# Reading the interface of a minibinder, replacement by replacement

The target is a DUF2750 domain-containing protein from Gammaproteobacteria.

Target sequence: MSSGSQIDKFYKEVIEKQVLWFGEFPDGTTLEFEVSDNKVSFPVWSSKSRILRLKKLAPELLSEIKPRGMVWSDFKEHMIPILHEKGRLVNLNLSGKGLTGFDLPLSSLVNNLEAQLSVS

Starting binder sequence: GLERVERVLRVRPGGHRYRVAFEFVQDADDPDDVFEARLLGLEGDAPDADRRAFAARVRAWLRRIARR

Modelled complex:
């Protein structure tokens, strides 16, 4: 399936569980992914198991990461302002040996989740 | 066909800030099918010994994930 299918899967899982997951190092900082044009992307996952699988693939990089889940309402209240202030993109469901994920504007994540949650 | 992609991560092994750049040669249709993986650069605020040890671990990981 194409990249659109992977994005659809992210939203379906988050809408179902209403929890976003990210990886936290012991000092409370997070994994970041640099993209072109000096932009930085904040990885989020639609499930805990996706982070755990990636840790198994890249333990040398990621063994110290602990999955942290936040319900969407808390993520929106606490994380979104921080990411906005830092000018971050989001990277959805980073996975695989090639460290592949889908970078989106932060506003796209918020708008898409809010739209879909309001109809469900 | 094969594609060549660059990835750059910011990670904190041992509490030190690292910027790690990789190059992958992978199947365009299956990004989990990685044929080559190279460390392009590793920078951080760690002492030299820590940086060298981490770089060695990263290179070993890259050799392990590549199918060649």
């Amino acid at each position: 399936m194409s990249s659109g299918s992977q994005i659809d899967k992210f939203y379906k899982e988050v809408i179902e569980k209403q929890v976003l997951w990210f990886g936290e190092f012991p000092d409370g900082t997070t994994l970041e992914f640099e993209v072109s044009d000096n932009k930085v992307s904040f990885p989020v996952w639609s499930s805990k198991s996706r982070i755990l699988r990636l840790k198994k693939l890249a333990p040398e990089l990621l063994s110290e990461i602990k999955p942290r889940g936040m319900v969407w309402s808390d993520f929106k209240e606490h994380m979104i302002p921080i990411l906005h202030e830092k000018g971050r993109l989001v990277n959805l469901n980073l996975s695989g040996k090639g460290l592949t994920g889908f970078d989106l504007p932060l506003s796209s994540l918020v708008n898409n989740l809010e739209a879909q949650l309001s109809v469900s | 066909g094969l594609e060549r992609v660059e990835r750059v991560l910011r990670v904190r092994p041992g509490g030190h800030r690292y910027r790690v750049a990789f190059e992958f040669v992978q199947d365009a249709d299956d990004p989990d099918d990685v044929f080559e993986a190279r460390l392009l650069g590793l920078e951080g605020d760690a002492p030299d010994a820590d940086r060298r040890a981490f770089a060695a671990r990263v290179r070993a990981w890259l050799r392990r994930i590549a199918r060649r």

All structures and binding effects here are computed rather than measured, and may be mistaken.

## The binder's strands

The first candidate combines R12Q and Q26R, and the predicted call is worse. Binder Arg12 forms a salt bridge with target Asp27, whereas glutamine offers neutral hydrogen bonds to target Asp27 and Thr29. Binder Arg26 reaches the backbone of target Gly98. Losing the charge pair may be the cost, but the two effects cannot be separated. The starting design remains the current lead.

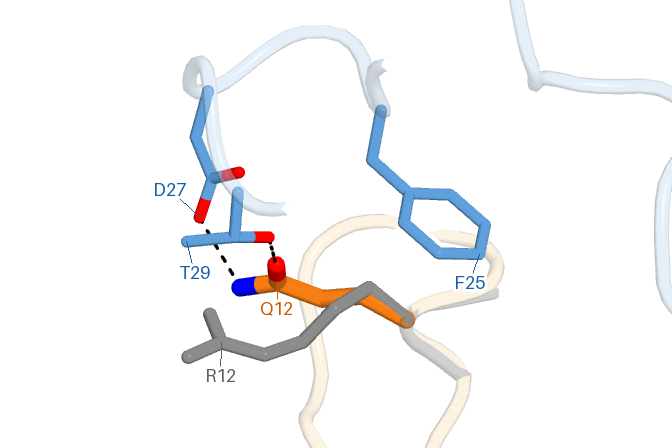
R12Q beside target Phe25, Asp27 and Thr29, with the old side chain gray, the new one orange and target residues blue. Here and below, any dashes link polar atoms that lie close in one sampled model; the description keeps to bonds found in a majority of the models.

With P13Y and F22Y introduced, predicted affinity rises. Binder Tyr13 rests against target Glu64, which proline only grazed. Binder Tyr22 trades phenylalanine's nonpolar contacts with target Leu61 and Leu99 for a hydrogen bond to the target's Gly98 backbone. Either replacement could be responsible, and both pass into the current lead.

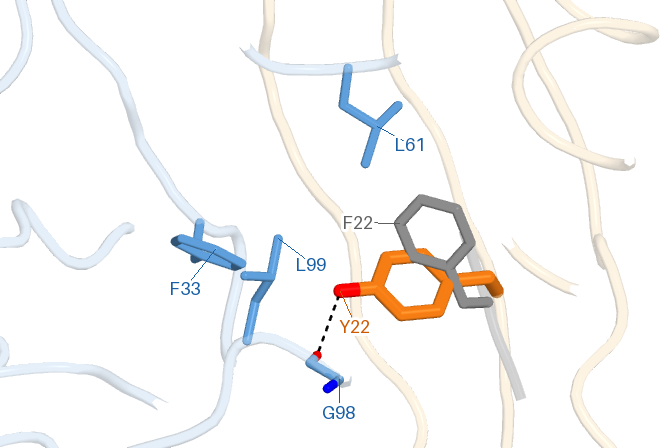
F22Y among target Phe33, Leu61, Gly98 and Leu99.

The computed outcome for V8Q, relative to the current lead, is a loss. Glutamine keeps the backbone pairing with target Glu34 and adds a hydrogen bond to it. However, binder Leu9 loses its packing against target Leu31 and Leu61, as does binder Arg10 against target Glu32. Valine favors strands and may hold these neighbors in place, so it stays.

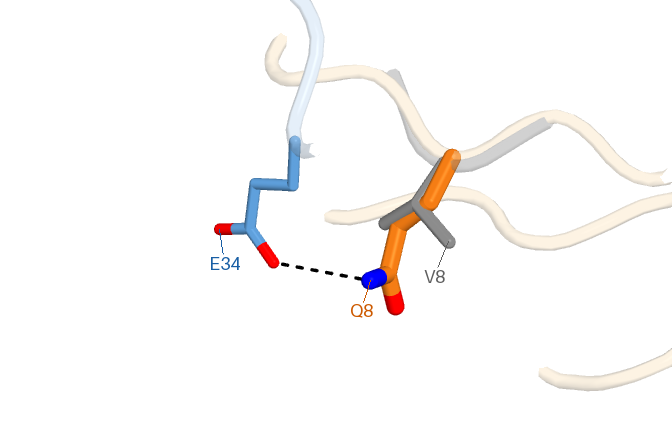
V8Q next to target Glu34.

The predicted binding call for R7Y is a loss. Binder Arg7 lies against target Phe33 and Thr100 and hydrogen-bonds to the target's Leu99 backbone. Tyrosine keeps only the Thr100 contact, suggesting that a rigid ring cannot match arginine's flexible reach. Arginine is retained.

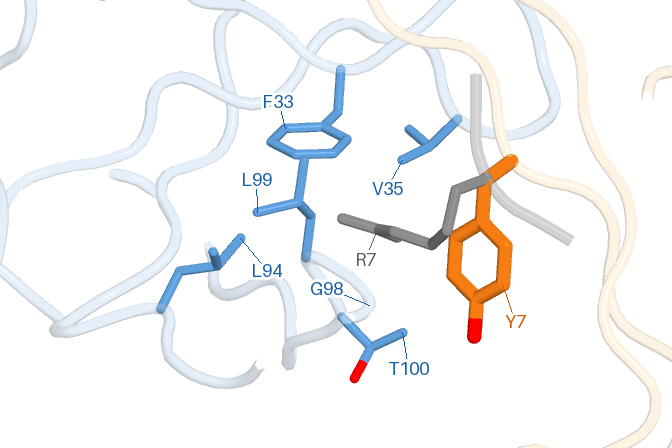
R7Y with target Phe33, Leu99 and Thr100.

## The helix face and the nearby strand positions

In this model, R57K with W61E appears to leave the binder worse at binding. Binder Lys57 loses arginine's hydrogen bonds to the backbone of target Pro59 and Glu60. Binder Glu61 finds backbone partners of its own but gives up tryptophan's contacts with target Leu57 and Leu99. An acid beside target Glu60 may also be unfavorable. Neither replacement is kept.

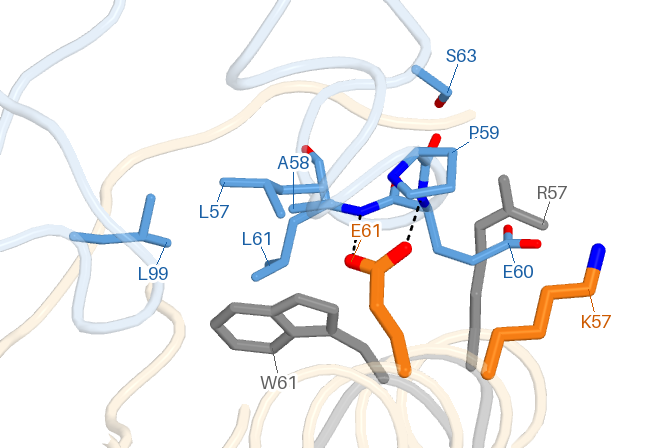
W61E and R57K near target Leu57, Pro59, Glu60 and Leu99.

For W61Y with I65V, the predicted call is no difference. Binder Tyr61 still covers target Ala58, Glu60 and Leu61, while its hydrogen bond moves from the backbone of target Leu57 to that of Lys97. Binder Val65 stays against target Lys97. One aromatic ring seems able to stand in for another, and the current lead is unchanged.

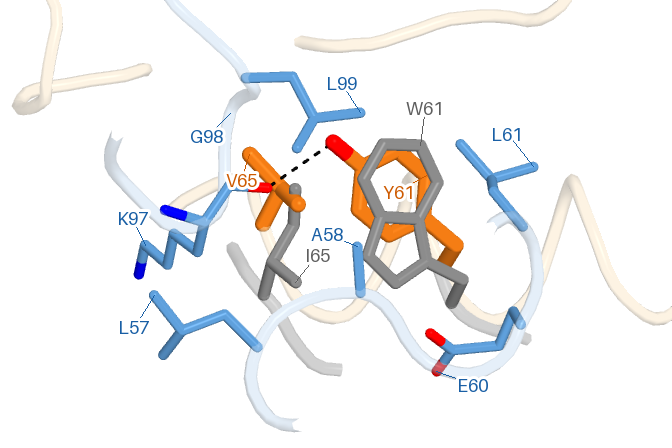
W61Y and I65V with target Ala58, Glu60, Leu61 and Lys97.

With Y13F introduced, modelled affinity holds steady. Either ring leans on target Glu64, so the hydroxyl appears to contribute little. The binder keeps Tyr13.

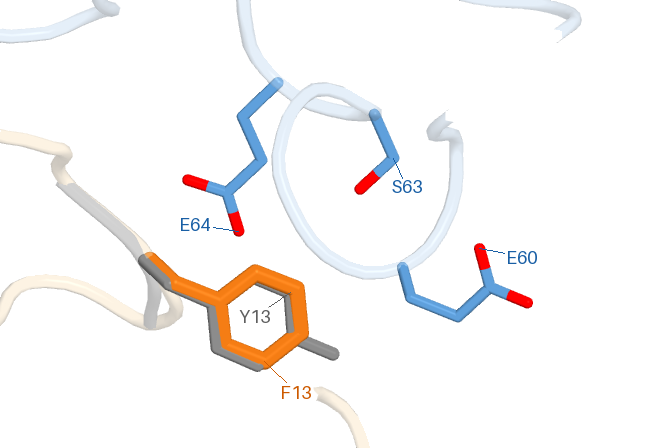
Y13F beside target Glu60, Ser63 and Glu64.

Against the current lead, the predicted outcome for W61I is a large loss. Isoleucine still touches target Ala58, Glu60 and Leu61, but loses the hydrogen bond to target Leu57 and the contact with target Leu99. Binder Arg7, Arg12 and Tyr13 also shed contacts. A compact, branched side chain may seat the helix differently from a flat ring, and it is not adopted.

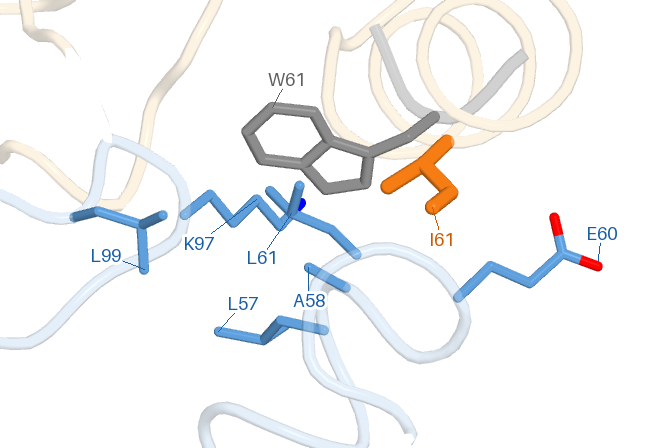
W61I among target Leu57, Ala58, Glu60, Leu61 and Leu99.

The computed binding call for Y22E is a large loss. Glutamate gives up the hydrogen bond to target Gly98 and scarcely reaches target Leu61, while binder Arg7, Leu9 and Phe24 each lose packing. A charge is probably costly in these largely nonpolar surroundings, so tyrosine remains.

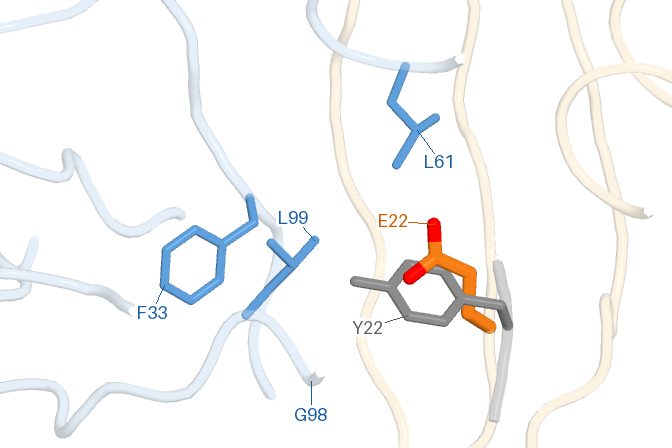
Y22E with target Phe33, Leu61, Gly98 and Leu99.

In this model, W61F appears to make the binder better at binding. Phenylalanine covers target Ala58, Glu60 and Leu61 without tryptophan's hydrogen bond to target Leu57 or its contact with target Leu99. Nothing is gained, so the contacts do not explain the improvement. Since isoleucine touches the same residues and fares much worse, ring shape probably matters more than that hydrogen bond. W61F joins the current lead.

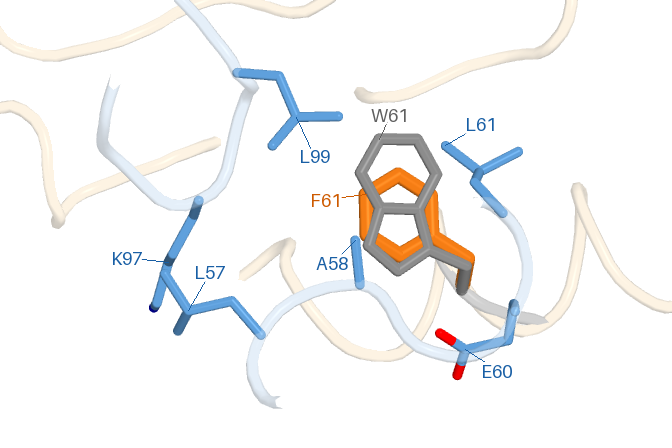
W61F among target Leu57, Ala58, Glu60, Leu61 and Leu99.

## The first strand and the loop beside target Lys97

For V11L, the modelled call is no difference. Leucine meets target Phe25 just as valine does, and its extra carbon finds no new partner. Valine stays.

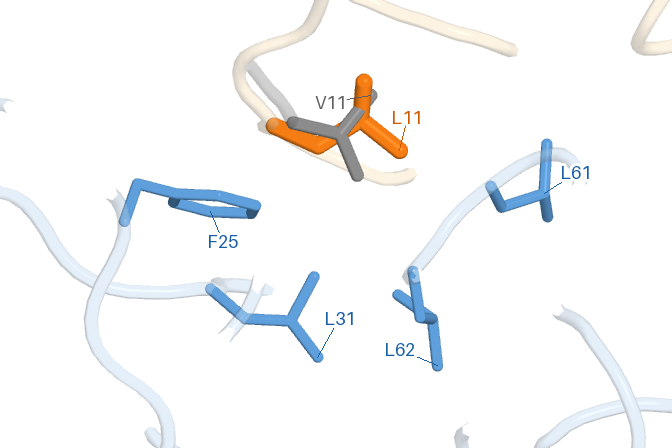
V11L near target Phe25, Leu31, Leu61 and Leu62.

With V34I and G41E introduced, expected affinity holds steady. Binder Ile34 settles against target Lys97, which valine only brushes, while binder position 41 makes no lasting target contact as either residue. Binder Tyr22 loses its hydrogen bond to target Gly98. Neither replacement is carried forward.

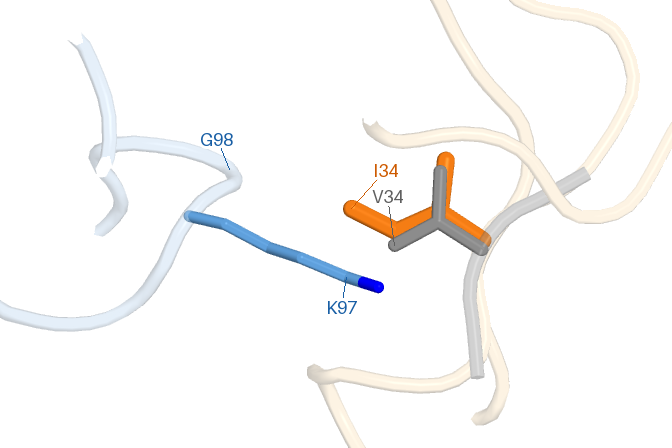
V34I beside target Lys97 and Gly98.

The predicted outcome for V34I with R63D, compared with the current lead, is a wash. The contact with target Lys97 again appears as binder Tyr22 loses its hydrogen bond. Binder position 63 has no steady target partner before or after, which may be why reversing its charge is tolerated. The current lead stands.

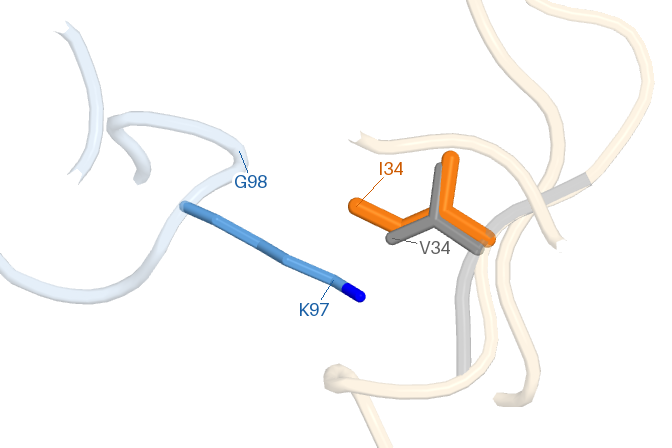
V34I with target Lys97 and Gly98.

The modelled binding call for L9R with R64K is a large loss. Binder Lys64 preserves arginine's salt bridge to target Glu60 and its hydrogen bond to target Leu57. Binder Arg9 stays against target Phe33 and bonds to the target's Leu99 backbone, but binder Arg7 loses both of those partners. Suspicion therefore falls on the new charge at a nonpolar position, although L9R is not tested alone. Both replacements are dropped.

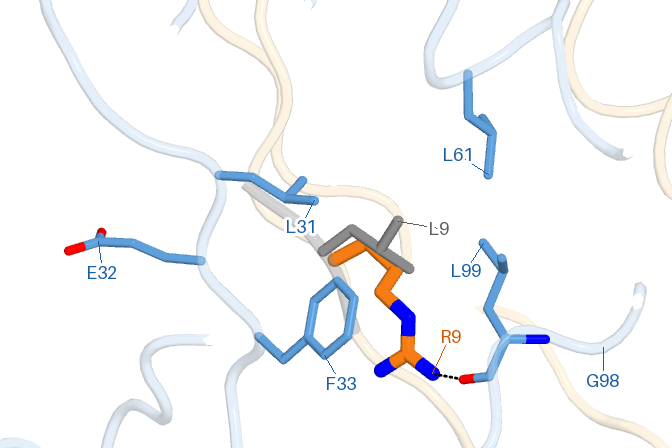
L9R among target Leu31, Phe33, Leu61 and Leu99.

In this model, V11I appears to leave the binder no better or worse. Isoleucine keeps the contact with target Phe25 and also reaches target Leu61. Valine, leucine and isoleucine all seem adequate here, and the current lead keeps valine.

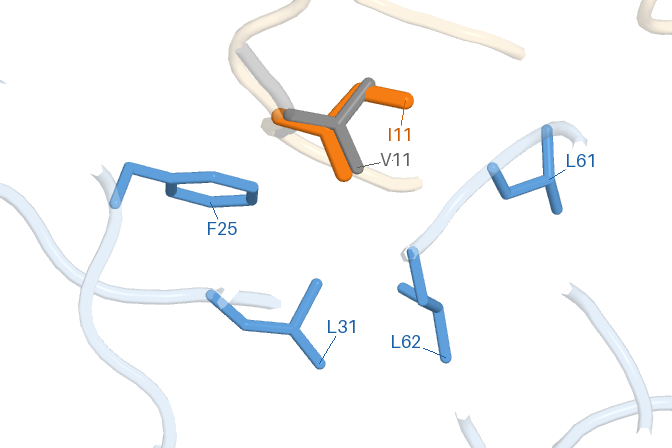
V11I near target Phe25, Leu31, Leu61 and Leu62.

For Q26R with V34I, the computed call is no difference. Binder Gln26 has no steady target partner, whereas arginine touches and hydrogen-bonds to target Thr100. Binder Ile34 meets target Lys97, and binder Tyr22 again loses its hydrogen bond. These changes may offset one another or simply matter little, and the pair is not kept.

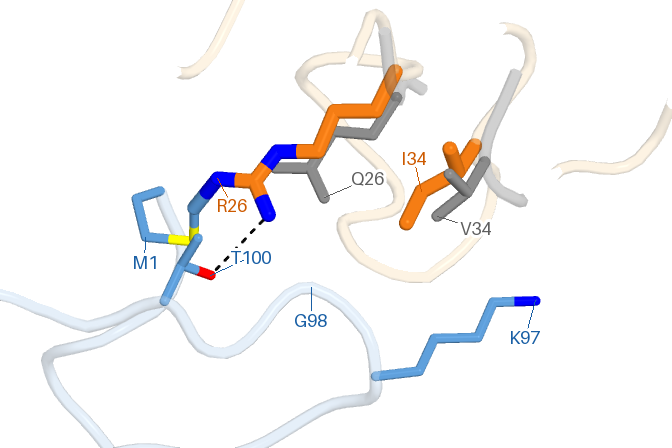
V34I and Q26R with target Lys97, Gly98 and Thr100.

## The helix around target Glu60

With F54N introduced, predicted affinity falls. Binder Phe54 only skims target Glu60 and Leu61, and asparagine skims Glu60 alone. Binder Arg57 also loses its hydrogen bond to the backbone of target Pro59. With so little direct contact, phenylalanine may act by supporting the helix, a structure that asparagine tends to disfavor. Phenylalanine is retained.

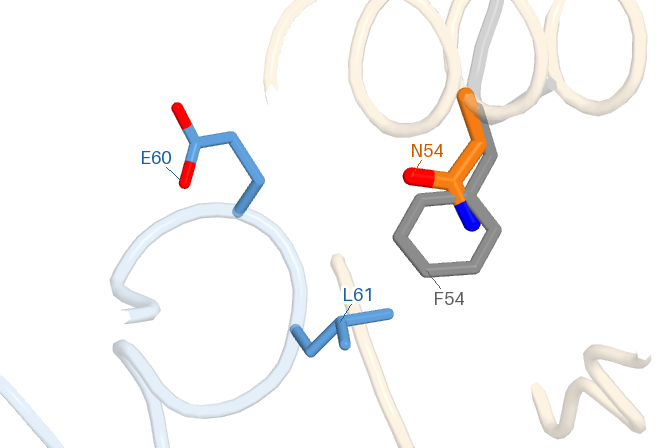
F54N beside target Glu60 and Leu61.

The computed outcome for D50E with A60R, set against the current lead, is a wash. Neither acid at binder position 50 engages the target, and binder Arg60, though longer than alanine, only grazes target Glu60. Neither replacement is adopted.

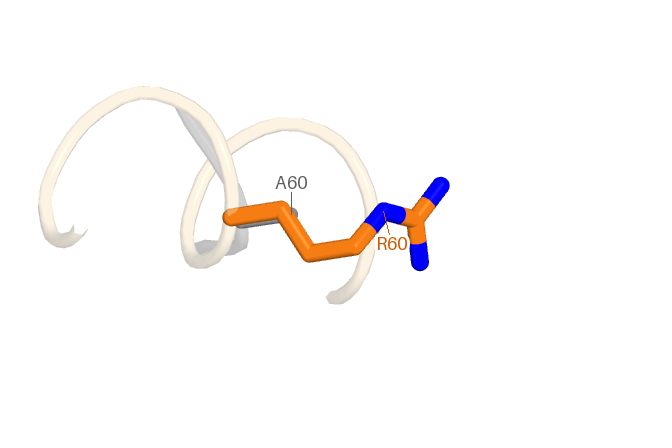
A60R, with no target residue close enough to be drawn.

## The whole interface

The best design carries P13Y, F22Y and W61F, and is predicted to bind far better than the starting design, with a confidently modelled interface.

Final binder sequence: GLERVERVLRVRYGGHRYRVAYEFVQDADDPDDVFEARLLGLEGDAPDADRRAFAARVRAFLRRIARR

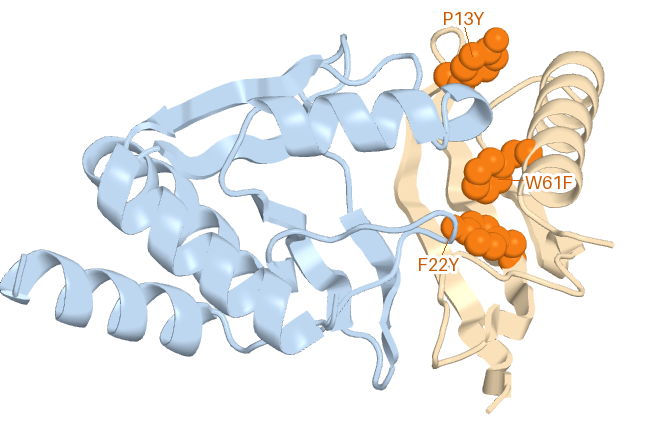
The final complex, with the target pale blue, the binder pale orange and the side chains that differ from the start as orange spheres.

The predictions favor a binder strand whose Val8 and Arg10 pair with the backbone of target Glu34 and Glu32. Binder Arg10, Arg12 and Arg19 supply positive charge to this acidic surface, which includes target Asp27. Binder Arg7 and a nonpolar Leu9 cover target Phe33, while an aliphatic residue at binder position 11 meets target Phe25.

They also favor rings on the binder: tyrosine or phenylalanine at 13, tyrosine at 22, and phenylalanine at 54 and 61. The gain at 13 and 22 is established only for the pair. Binder Phe61 lies over target Ala58, Glu60 and Leu61, flanked by binder Arg57 and Arg64, which engage the target's backbone and Glu60.

The predictions argue against glutamine at binder position 8, tyrosine at 7, glutamate at 22, asparagine at 54 and isoleucine at 61. Less certainly, because the evidence comes from paired replacements, they disfavor adding charge at 9 or 61 and removing it at 12. Extra contacts at binder positions 11, 26 and 34 bring no predicted benefit in the candidates tried.